# Designing a nanobody against Replication factor A protein 3

The target is Replication factor A protein 3 from Lichtheimiaceae: MPAVNTLTVHSLIPDQYGIDIVVKVVHPIVSVELDDNGKKVRVYEHLVGDATGCIILKSQQDLKGVIRIKKGYTQIIDGYLRLVVTNENMESISDNNVNVLLQNNLSTIKFVRKI

The starting nanobody, numbered sequentially along its chain: QVQLVESGGGLVQPGGSLRLSCAASGSDFSSYNHGWYRQAPGKQRELVAHINYRGNEFYADSVKGRFTISRDNAKNTVYLQMNSLKPEDTAVYYCNERLYSYIGGGGLYGEYSESWGQGTQVTVSS

Computed backbone of the complex, before any changes:
């Protein structure tokens, strides 16, 4: 489960919350270390996807394989759509039967503020 | 330009209730995503509740089961019903709306607009 109301990557929109979705990590994109009030925090971005498309996932973990995201959300970050999740809302799935449609990347569209 | 005006804040005892309203001026109200945010002194502004244009509702864990977001499209108004209020709910509450659209013949880029209200104070104190 979920058999009937399965979210897919291509159905994601900006400002969507409570996302429960299964994706495959395709490859890492970047990691950067940030200073959050004197605390070092490493932020990762990975390309993730399913059979309907792909999206950049922002998290604080180095990820691989297939994961289930619970309580994820989408956000426009620096003009581009990101899927975001906290560490406690991810779990690894041992079944790697997930194909990724790389040509439908939701994070390639730049959003600009309308004046 | 959309203008957002919050009302309904005030002083209330713990366990009490308040209903916040956010009146939006402008067209296309039902196409916007709406959110209620709050900011307590010395803290960052945080999302409290959100309703997107498809009707998907979201609540922060700290308010789930106590707060309800709703909209009345005929009145261009977003509401936040706050029940079982606690001292930690004390904050200035802000209404937000955002509209996203895809532009160009192939959806080559997007646009968004965003508006914030001026805020309404909620104080929960005995």
């Amino acid at each position: 489960m979920p058999a009937v109301n399965t979210l897919t990557v291509h159905s994601l929109i900006p400002d969507q919350y409570g996302i429960d979705i299964v994706v495959k990590v395709v490859h890492p994109i970047v990691s950067v270390e940030l200073d959050d009030n004197g605390k070092k925090v490493r932020v990762y971005e990975h390309l993730v996807g399913d059979a309907t498309g792909c999206i950049i996932l922002k998290s604080q973990q180095d990820l691989k394989g297939v994961i289930r995201i619970k309580k994820g959300y989408t956000q426009i970050i620096d003009g581009y759509l990101r899927l975001v999740v906290t560490n406690e809302n991810m779990e690894s799935i041992s079944d790697n039967n997930v194909n990724v449609l790389l040509q439908n990347n939701l994070s390639t569209i730049k959003f600009v503020r309308k004046i | 330009q959309v203008q957002l005006v919050e009302s309904g804040g005030g002083l209330v005892q713990p366990g009490g209730s308040l209903r916040l309203s956010c009146a939006a001026s402008g067209s296309d109200f039902s196409s916007y995503n709406h959110g209620w945010y709050r900011q307590a002194p010395g803290k960052q502004r945080e999302l409290v509740a959100h309703i997107n244009y498809r009707g998907n509702e979201f609540y922060a864990d700290s308010v789930k089961g106590r707060f309800t977001i709703s909209r009345d499209n005929a009145k261009n108004t977003v509401y936040l019903q706050m029940n079982s209020l606690k001292p930690e709910d004390t904050a200035v509450y802000y209404c937000n709306e955002r509209l996203y659209s895809y532009i160009g013949g192939g959806g080559l880029y997007g646009e968004y607009s965003e508006s914030w209200g001026q805020g309404t104070q909620v104080t929960v104190s005995s």

Every structure and outcome here is a computer prediction, and none has been measured in the lab.

1. Would G110S strengthen the binder's grip? No, it is predicted to weaken it. The binder's Gly110, in CDR3, makes backbone hydrogen bonds with the target's Lys110 and Val112. Serine keeps them and adds contact with target Phe111, but neighbouring binder Tyr109 loses touch with Val112. Even a small side chain may disturb the fit here.

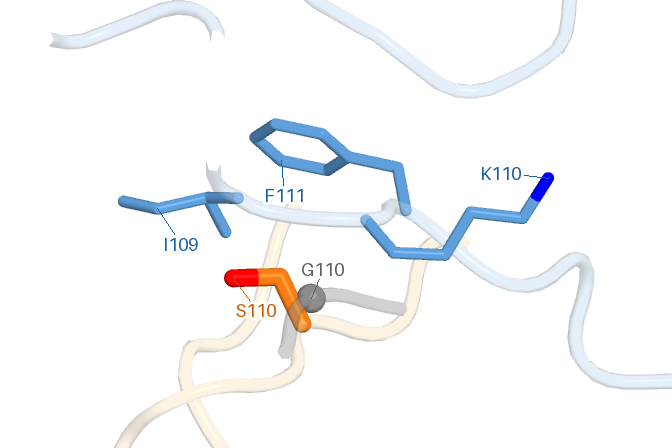
G110S near target Ile109, Lys110 and Phe111, with the old side chain in gray, the new one in orange and target residues in blue. These views use one predicted model apiece and draw its polar contacts as dashes; a bond that most other predictions lack is treated as absent in the text.

2. Is N33R worth making? Not for binding, where no real change is expected. In CDR1, Asn33 only grazes the target's Pro14 and Asp15, whereas arginine forms a salt bridge with Asp15, and CDR2 gains contacts with target Tyr17 and Tyr73. However, the binder's Arg98 loses its own bridge to Asp15, and its Glu114 loses one to target Arg113. The gains and losses seem to cancel, so Asn33 stays.

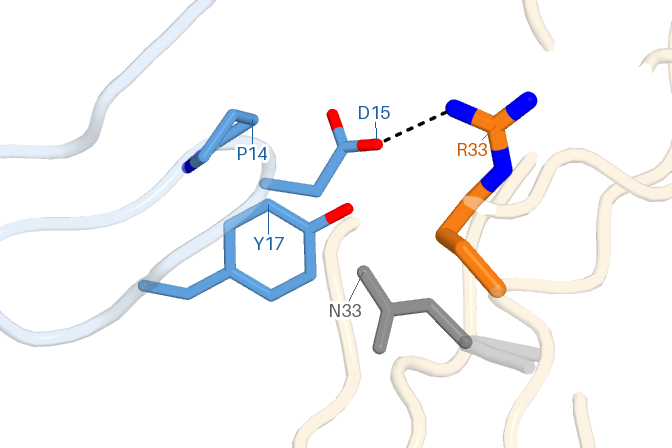
N33R beside target Pro14, Asp15 and Tyr17.

3. A colleague asks how Y112D compares with the best design so far: stronger or weaker? Far weaker, by prediction. The binder's Tyr112, in CDR3, lies against target Val112 and Arg113 while its backbone hydrogen-bonds to Val112 and Lys114. With aspartate, no reliable binding arrangement emerges. A negative charge might look attractive beside arginine and lysine, but it probably cannot replace the ring's broad packing surface.

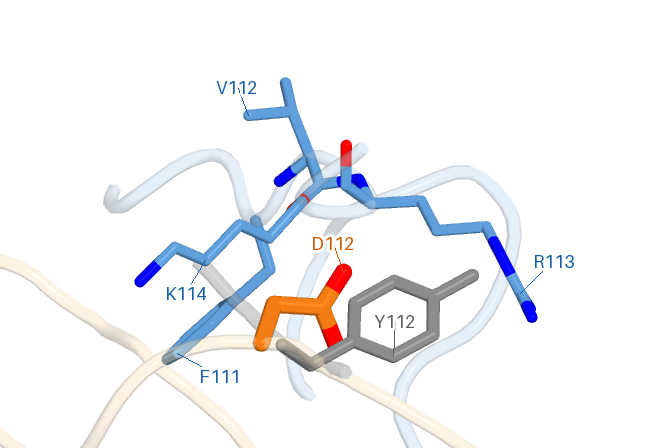
Y112D overlaid on the earlier design's pose, with target Phe111, Val112, Arg113 and Lys114.

4. If the budget covers only improvements, does the mutant with R54D, Y100K and Y112R qualify? It doesn't: predicted binding falls sharply. The edits replace CDR2's Arg54, which rests on target Ile13, and two CDR3 tyrosines. Besides Tyr112, that means Tyr100, which touches target Pro14, Asp15, Ile76 and Phe111 and hydrogen-bonds to Asp15. The complex can no longer be modelled with confidence. Swapping two packed rings for charges is a plausible cause, though the three effects cannot be separated.

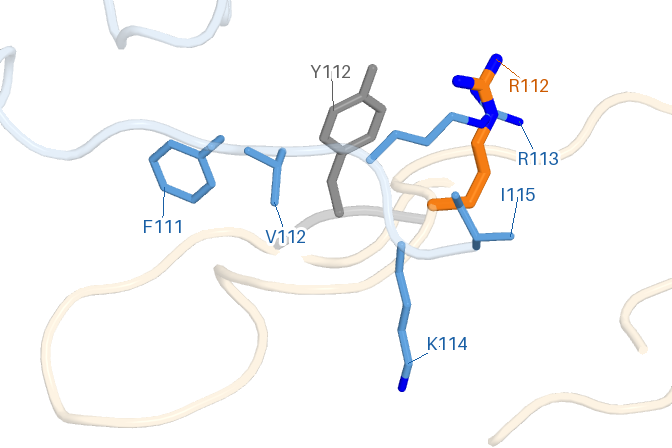
Y112R overlaid on the earlier design's pose, alongside target residues Phe111 through Ile115.

5. After S113E, does the binder hold the target more or less tightly? More tightly, the prediction says. Ser113 in CDR3 hardly reaches the target's Lys114. Glutamate is longer and negatively charged, so it can both lie against that lysine and form a salt bridge with it, which likely explains the gain. This mutant becomes the best design so far.

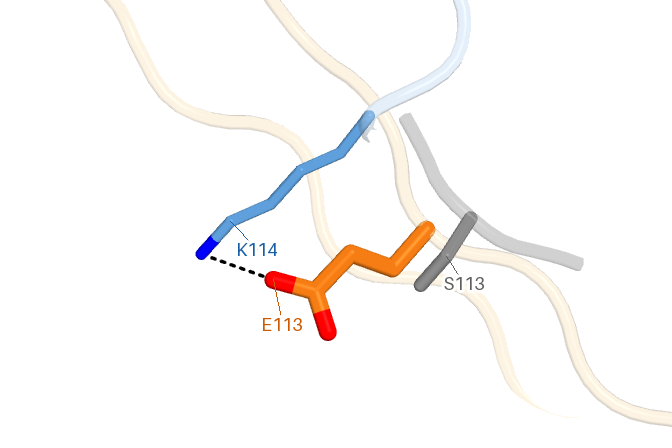
S113E next to target Lys114.

6. Is the mutant combining F58D, S101D and E113S a better binder than the best design so far? No, it is predicted to be poorer. In CDR2, Asp58 still touches target Tyr17, though without phenylalanine's ring. In CDR3, position 101 only brushes target Phe111 either way, and returning to Ser113 gives up the bridge to Lys114. Binder Asn33 gains a hydrogen bond to target Asp15. Undoing the previous gain probably contributes, but the aspartates' share is unknown.

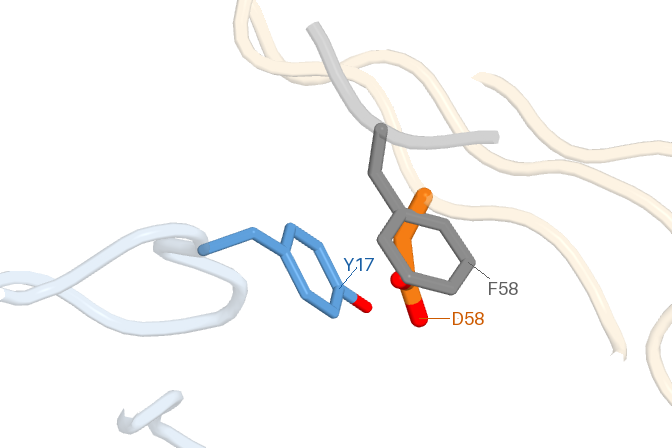
F58D beside target Tyr17.

7. Would Y102F tighten the binder's hold? No, the modelled hold loosens. This CDR3 edit removes only a hydroxyl, and either ring sits against target Ile109 and Phe111. Farther away, binder Arg54 and Asn56 lose hydrogen bonds to the backbone of target Ser11 and Tyr17, respectively. The local contacts don't explain the decline, and Tyr102 stays for now.

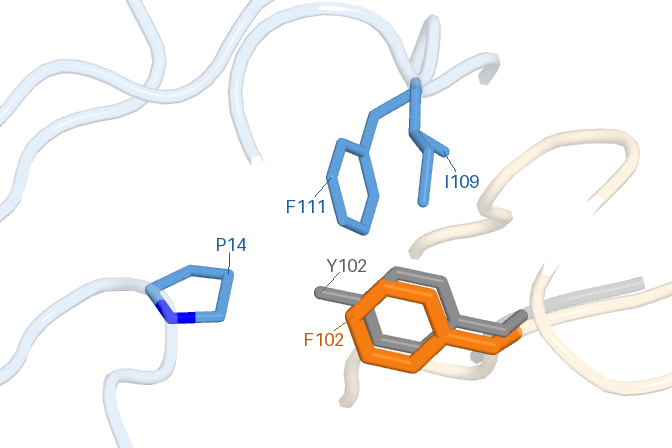
Y102F among target Pro14, Ile109 and Phe111.

8. What about R54V, G110V and Y112M together: worth it? Probably not, as binding is predicted to fall. Val54 loses arginine's contacts with target Ser11 and Ile13. Met112 keeps the backbone hydrogen bonds but not the packing on target Val112 and Arg113. Val110 also keeps its backbone bonds and now touches target Ile109 and Phe111, while binder Tyr102 loses Phe111 and binder Tyr109 gains target Lys110. Valine may be crowding the Tyr102 ring, but no single edit can be blamed.

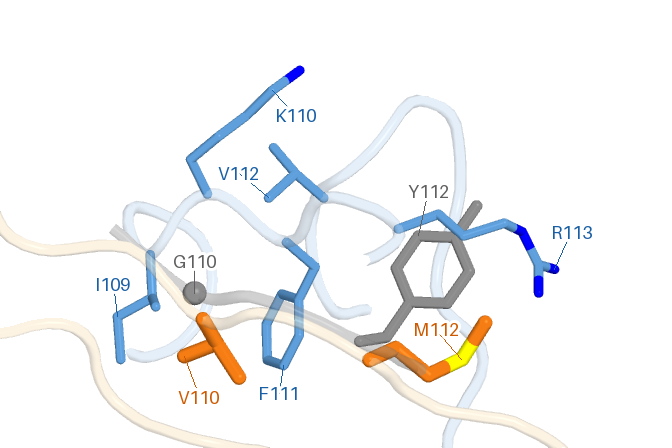
Y112M and G110V along target residues Ile109 through Arg113.

9. My colleague wonders about Y102S: does it bind better or worse than the best design so far? Much worse, according to the prediction. Tyrosine covers the target's hydrophobic Ile109 and Phe111, whereas small, polar serine makes no lasting contact. Binder Arg54 also loses its hydrogen bond to target Ser11. Phenylalanine costs less here, which suggests that the ring supplies much of this position's value.

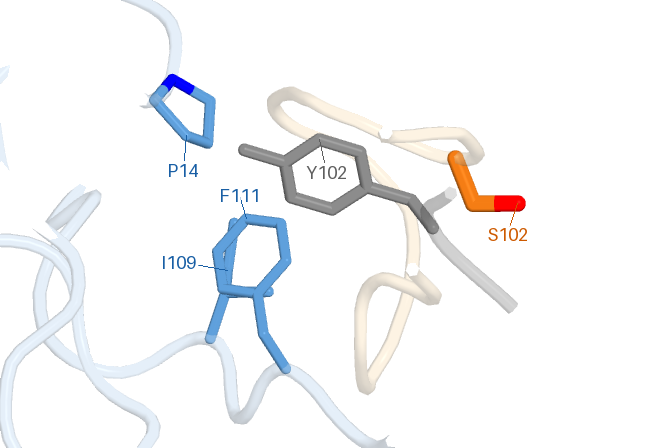
Y102S with target Pro14, Ile109 and Phe111.

10. Does R98Q earn a place on a budget reserved for gains? It doesn't, since computed binding goes down. Arg98 in CDR3 forms a salt bridge with target Asp15, which neutral glutamine scarcely contacts. Binder Tyr102 gains a hydrogen bond to the backbone of target Leu12, but Arg54 and Asn56 lose their holds on target Ser11, Ile13 and Tyr17. The charge pair may help seat the neighbouring loop too.

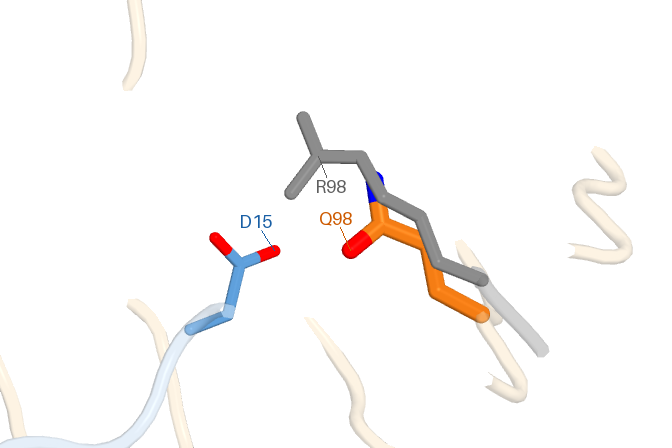
R98Q facing target Asp15.

11. With N56I, is binding stronger or weaker? Stronger, in the prediction. This CDR2 position trades a hydrogen bond to the backbone of target Tyr17 for nonpolar packing against that residue. Binder Asn33 and Asn52 gain hydrogen bonds to target Asp15, and His50 gains one to Tyr17. Meanwhile, binder Tyr53 and Arg54 let go of target Ile13, and Arg54 of Ser11. The loop seems to settle more favorably around Asp15 and Tyr17. This is now the best design so far, carrying S113E and N56I.

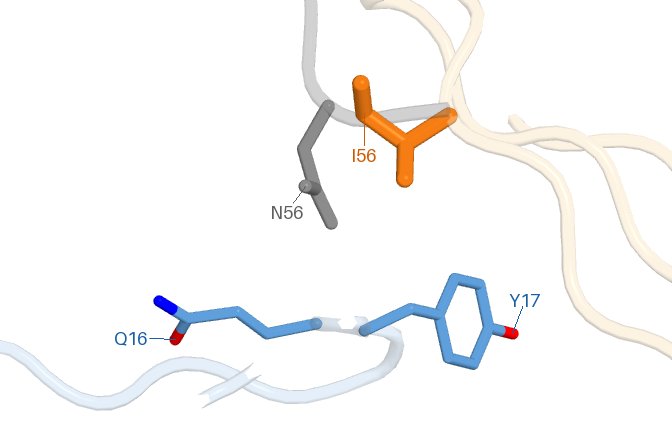
N56I beside target Gln16 and Tyr17.

12. Does R54Y make a better binder than the best design so far? No, a poorer one is expected. Neither arginine nor tyrosine at this CDR2 position now touches the target consistently. Yet the three hydrogen bonds just gained by binder Asn33, His50 and Asn52 disappear. The effect is presumably indirect, perhaps through the loop's shape, and Arg54 stays.

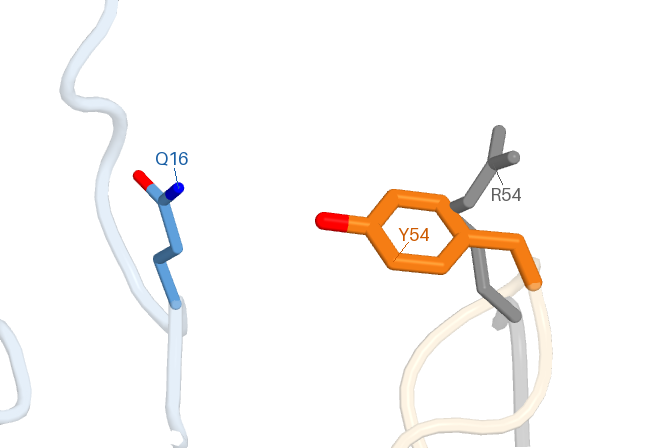
R54Y near target Gln16.

13. Would I56K, Y102F and G107H together strengthen the grip? Yes, a stronger grip is predicted. Lys56 lies against target Tyr17, as isoleucine does. In CDR3, Gly107 only skims target Ile109, whereas histidine reaches His10, Leu106 and Ile109. Phe102 keeps target Ile13, Ile109 and Phe111 and adds Leu106, giving up Pro14 and the hydrogen bond to Leu12. Binder Tyr109 loses target Val112, and Glu113 loses its salt bridge while still touching Lys114.

Wider coverage of the hydrophobic patch may outweigh those losses, but no edit can take the credit alone. Y102F by itself is unfavorable in an earlier background, so context may matter. All three edits join the best design so far.

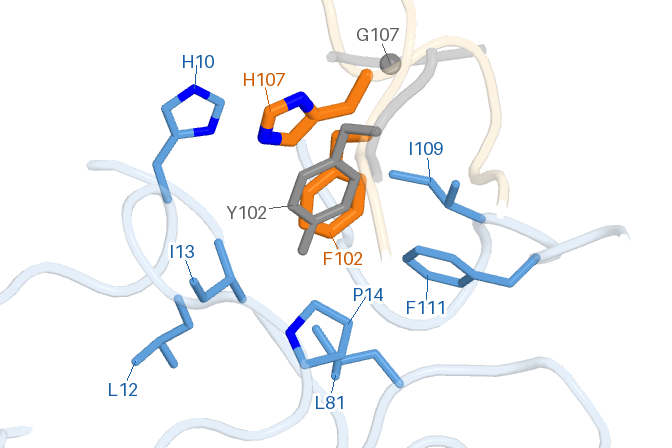
Y102F and G107H amid target residues including His10, Ile13, Ile109 and Phe111.

14. Thinking about Y112K: is it worthwhile? Probably not, because a steep drop in binding is predicted. The binder's Tyr112 now rests on target Phe111, Val112 and Arg113, with its backbone bonds intact. Lysine leaves the model without a dependable pose. Since both aspartate and lysine fare badly, the missing ring is a likelier explanation than the sign of the charge.

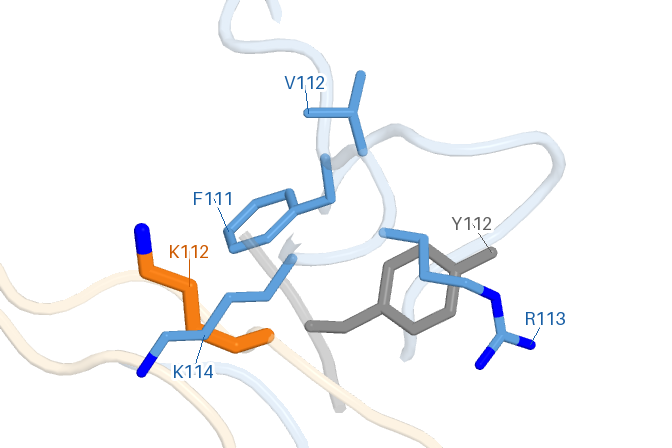
Y112K overlaid on the earlier design's pose, with target Phe111, Val112, Arg113 and Lys114.

15. A colleague asks whether G110Q binds more or less strongly than the best design so far. Which is it? Far less strongly, as modelled. Glutamine preserves glycine's backbone hydrogen bonds and adds contact with target Ile109 and Phe111, but binder Phe102 loses both of those residues and Leu106. New contacts from binder Tyr100 to target Asp15 and binder Tyr109 to target Lys110 don't compensate. Glutamine appears to displace a ring better suited to that hydrophobic surface.

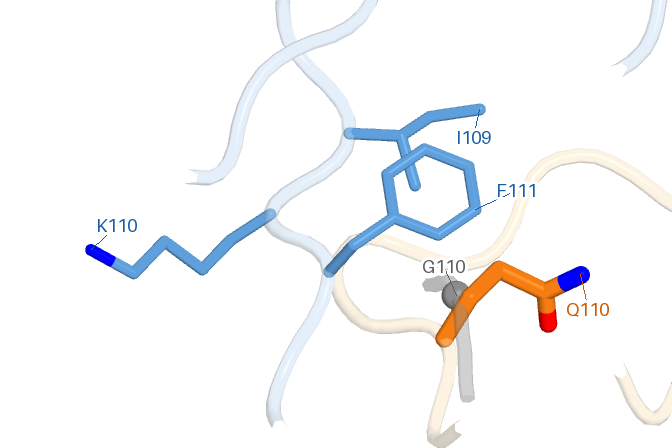
G110Q against target Ile109, Lys110 and Phe111.

The best design overall is mutant 13, which carries N56K, Y102F, G107H and S113E relative to the start. It is predicted to bind far better than the starting nanobody, with a confidently modelled interface.

Its sequence: QVQLVESGGGLVQPGGSLRLSCAASGSDFSSYNHGWYRQAPGKQRELVAHINYRGKEFYADSVKGRFTISRDNAKNTVYLQMNSLKPEDTAVYYCNERLYSFIGGGHLYGEYEESWGQGTQVTVSS

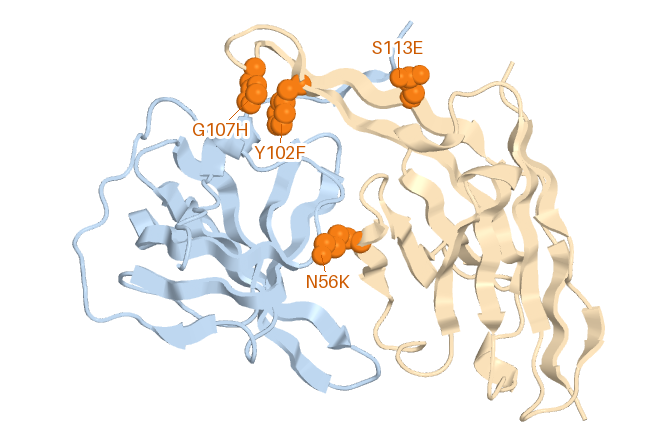
The whole final complex, with the target in pale blue, the binder in pale orange and side chains that differ from the start as orange spheres.

So what does this target want? Along its Lys110 to Lys114 stretch, the predictions favor backbone pairing with binder positions 110 and 112, with glycine at 110 and tyrosine at 112. Glutamate at binder 113 is preferred to serine beside target Lys114, although its salt bridge does not persist.

Over the hydrophobic surface around target Ile109 and Phe111, they favor an aromatic ring at binder 102. Binder Tyr100 and His107 extend that packing, though neither is tested alone. At target Asp15, they favor the positive charge of binder Arg98, with Asn33 and Asn52 supplying hydrogen bonds. Target Tyr17 is surrounded by binder His50, Asn52, Phe58 and position 56, where a side chain that packs against it seems useful.

The predictions argue against adding a side chain at binder 110, putting a charge at 112, shrinking 102 to serine, neutralizing 98 or placing tyrosine at 54. A new contact appears to help only when it costs less than it brings to the rest of the interface.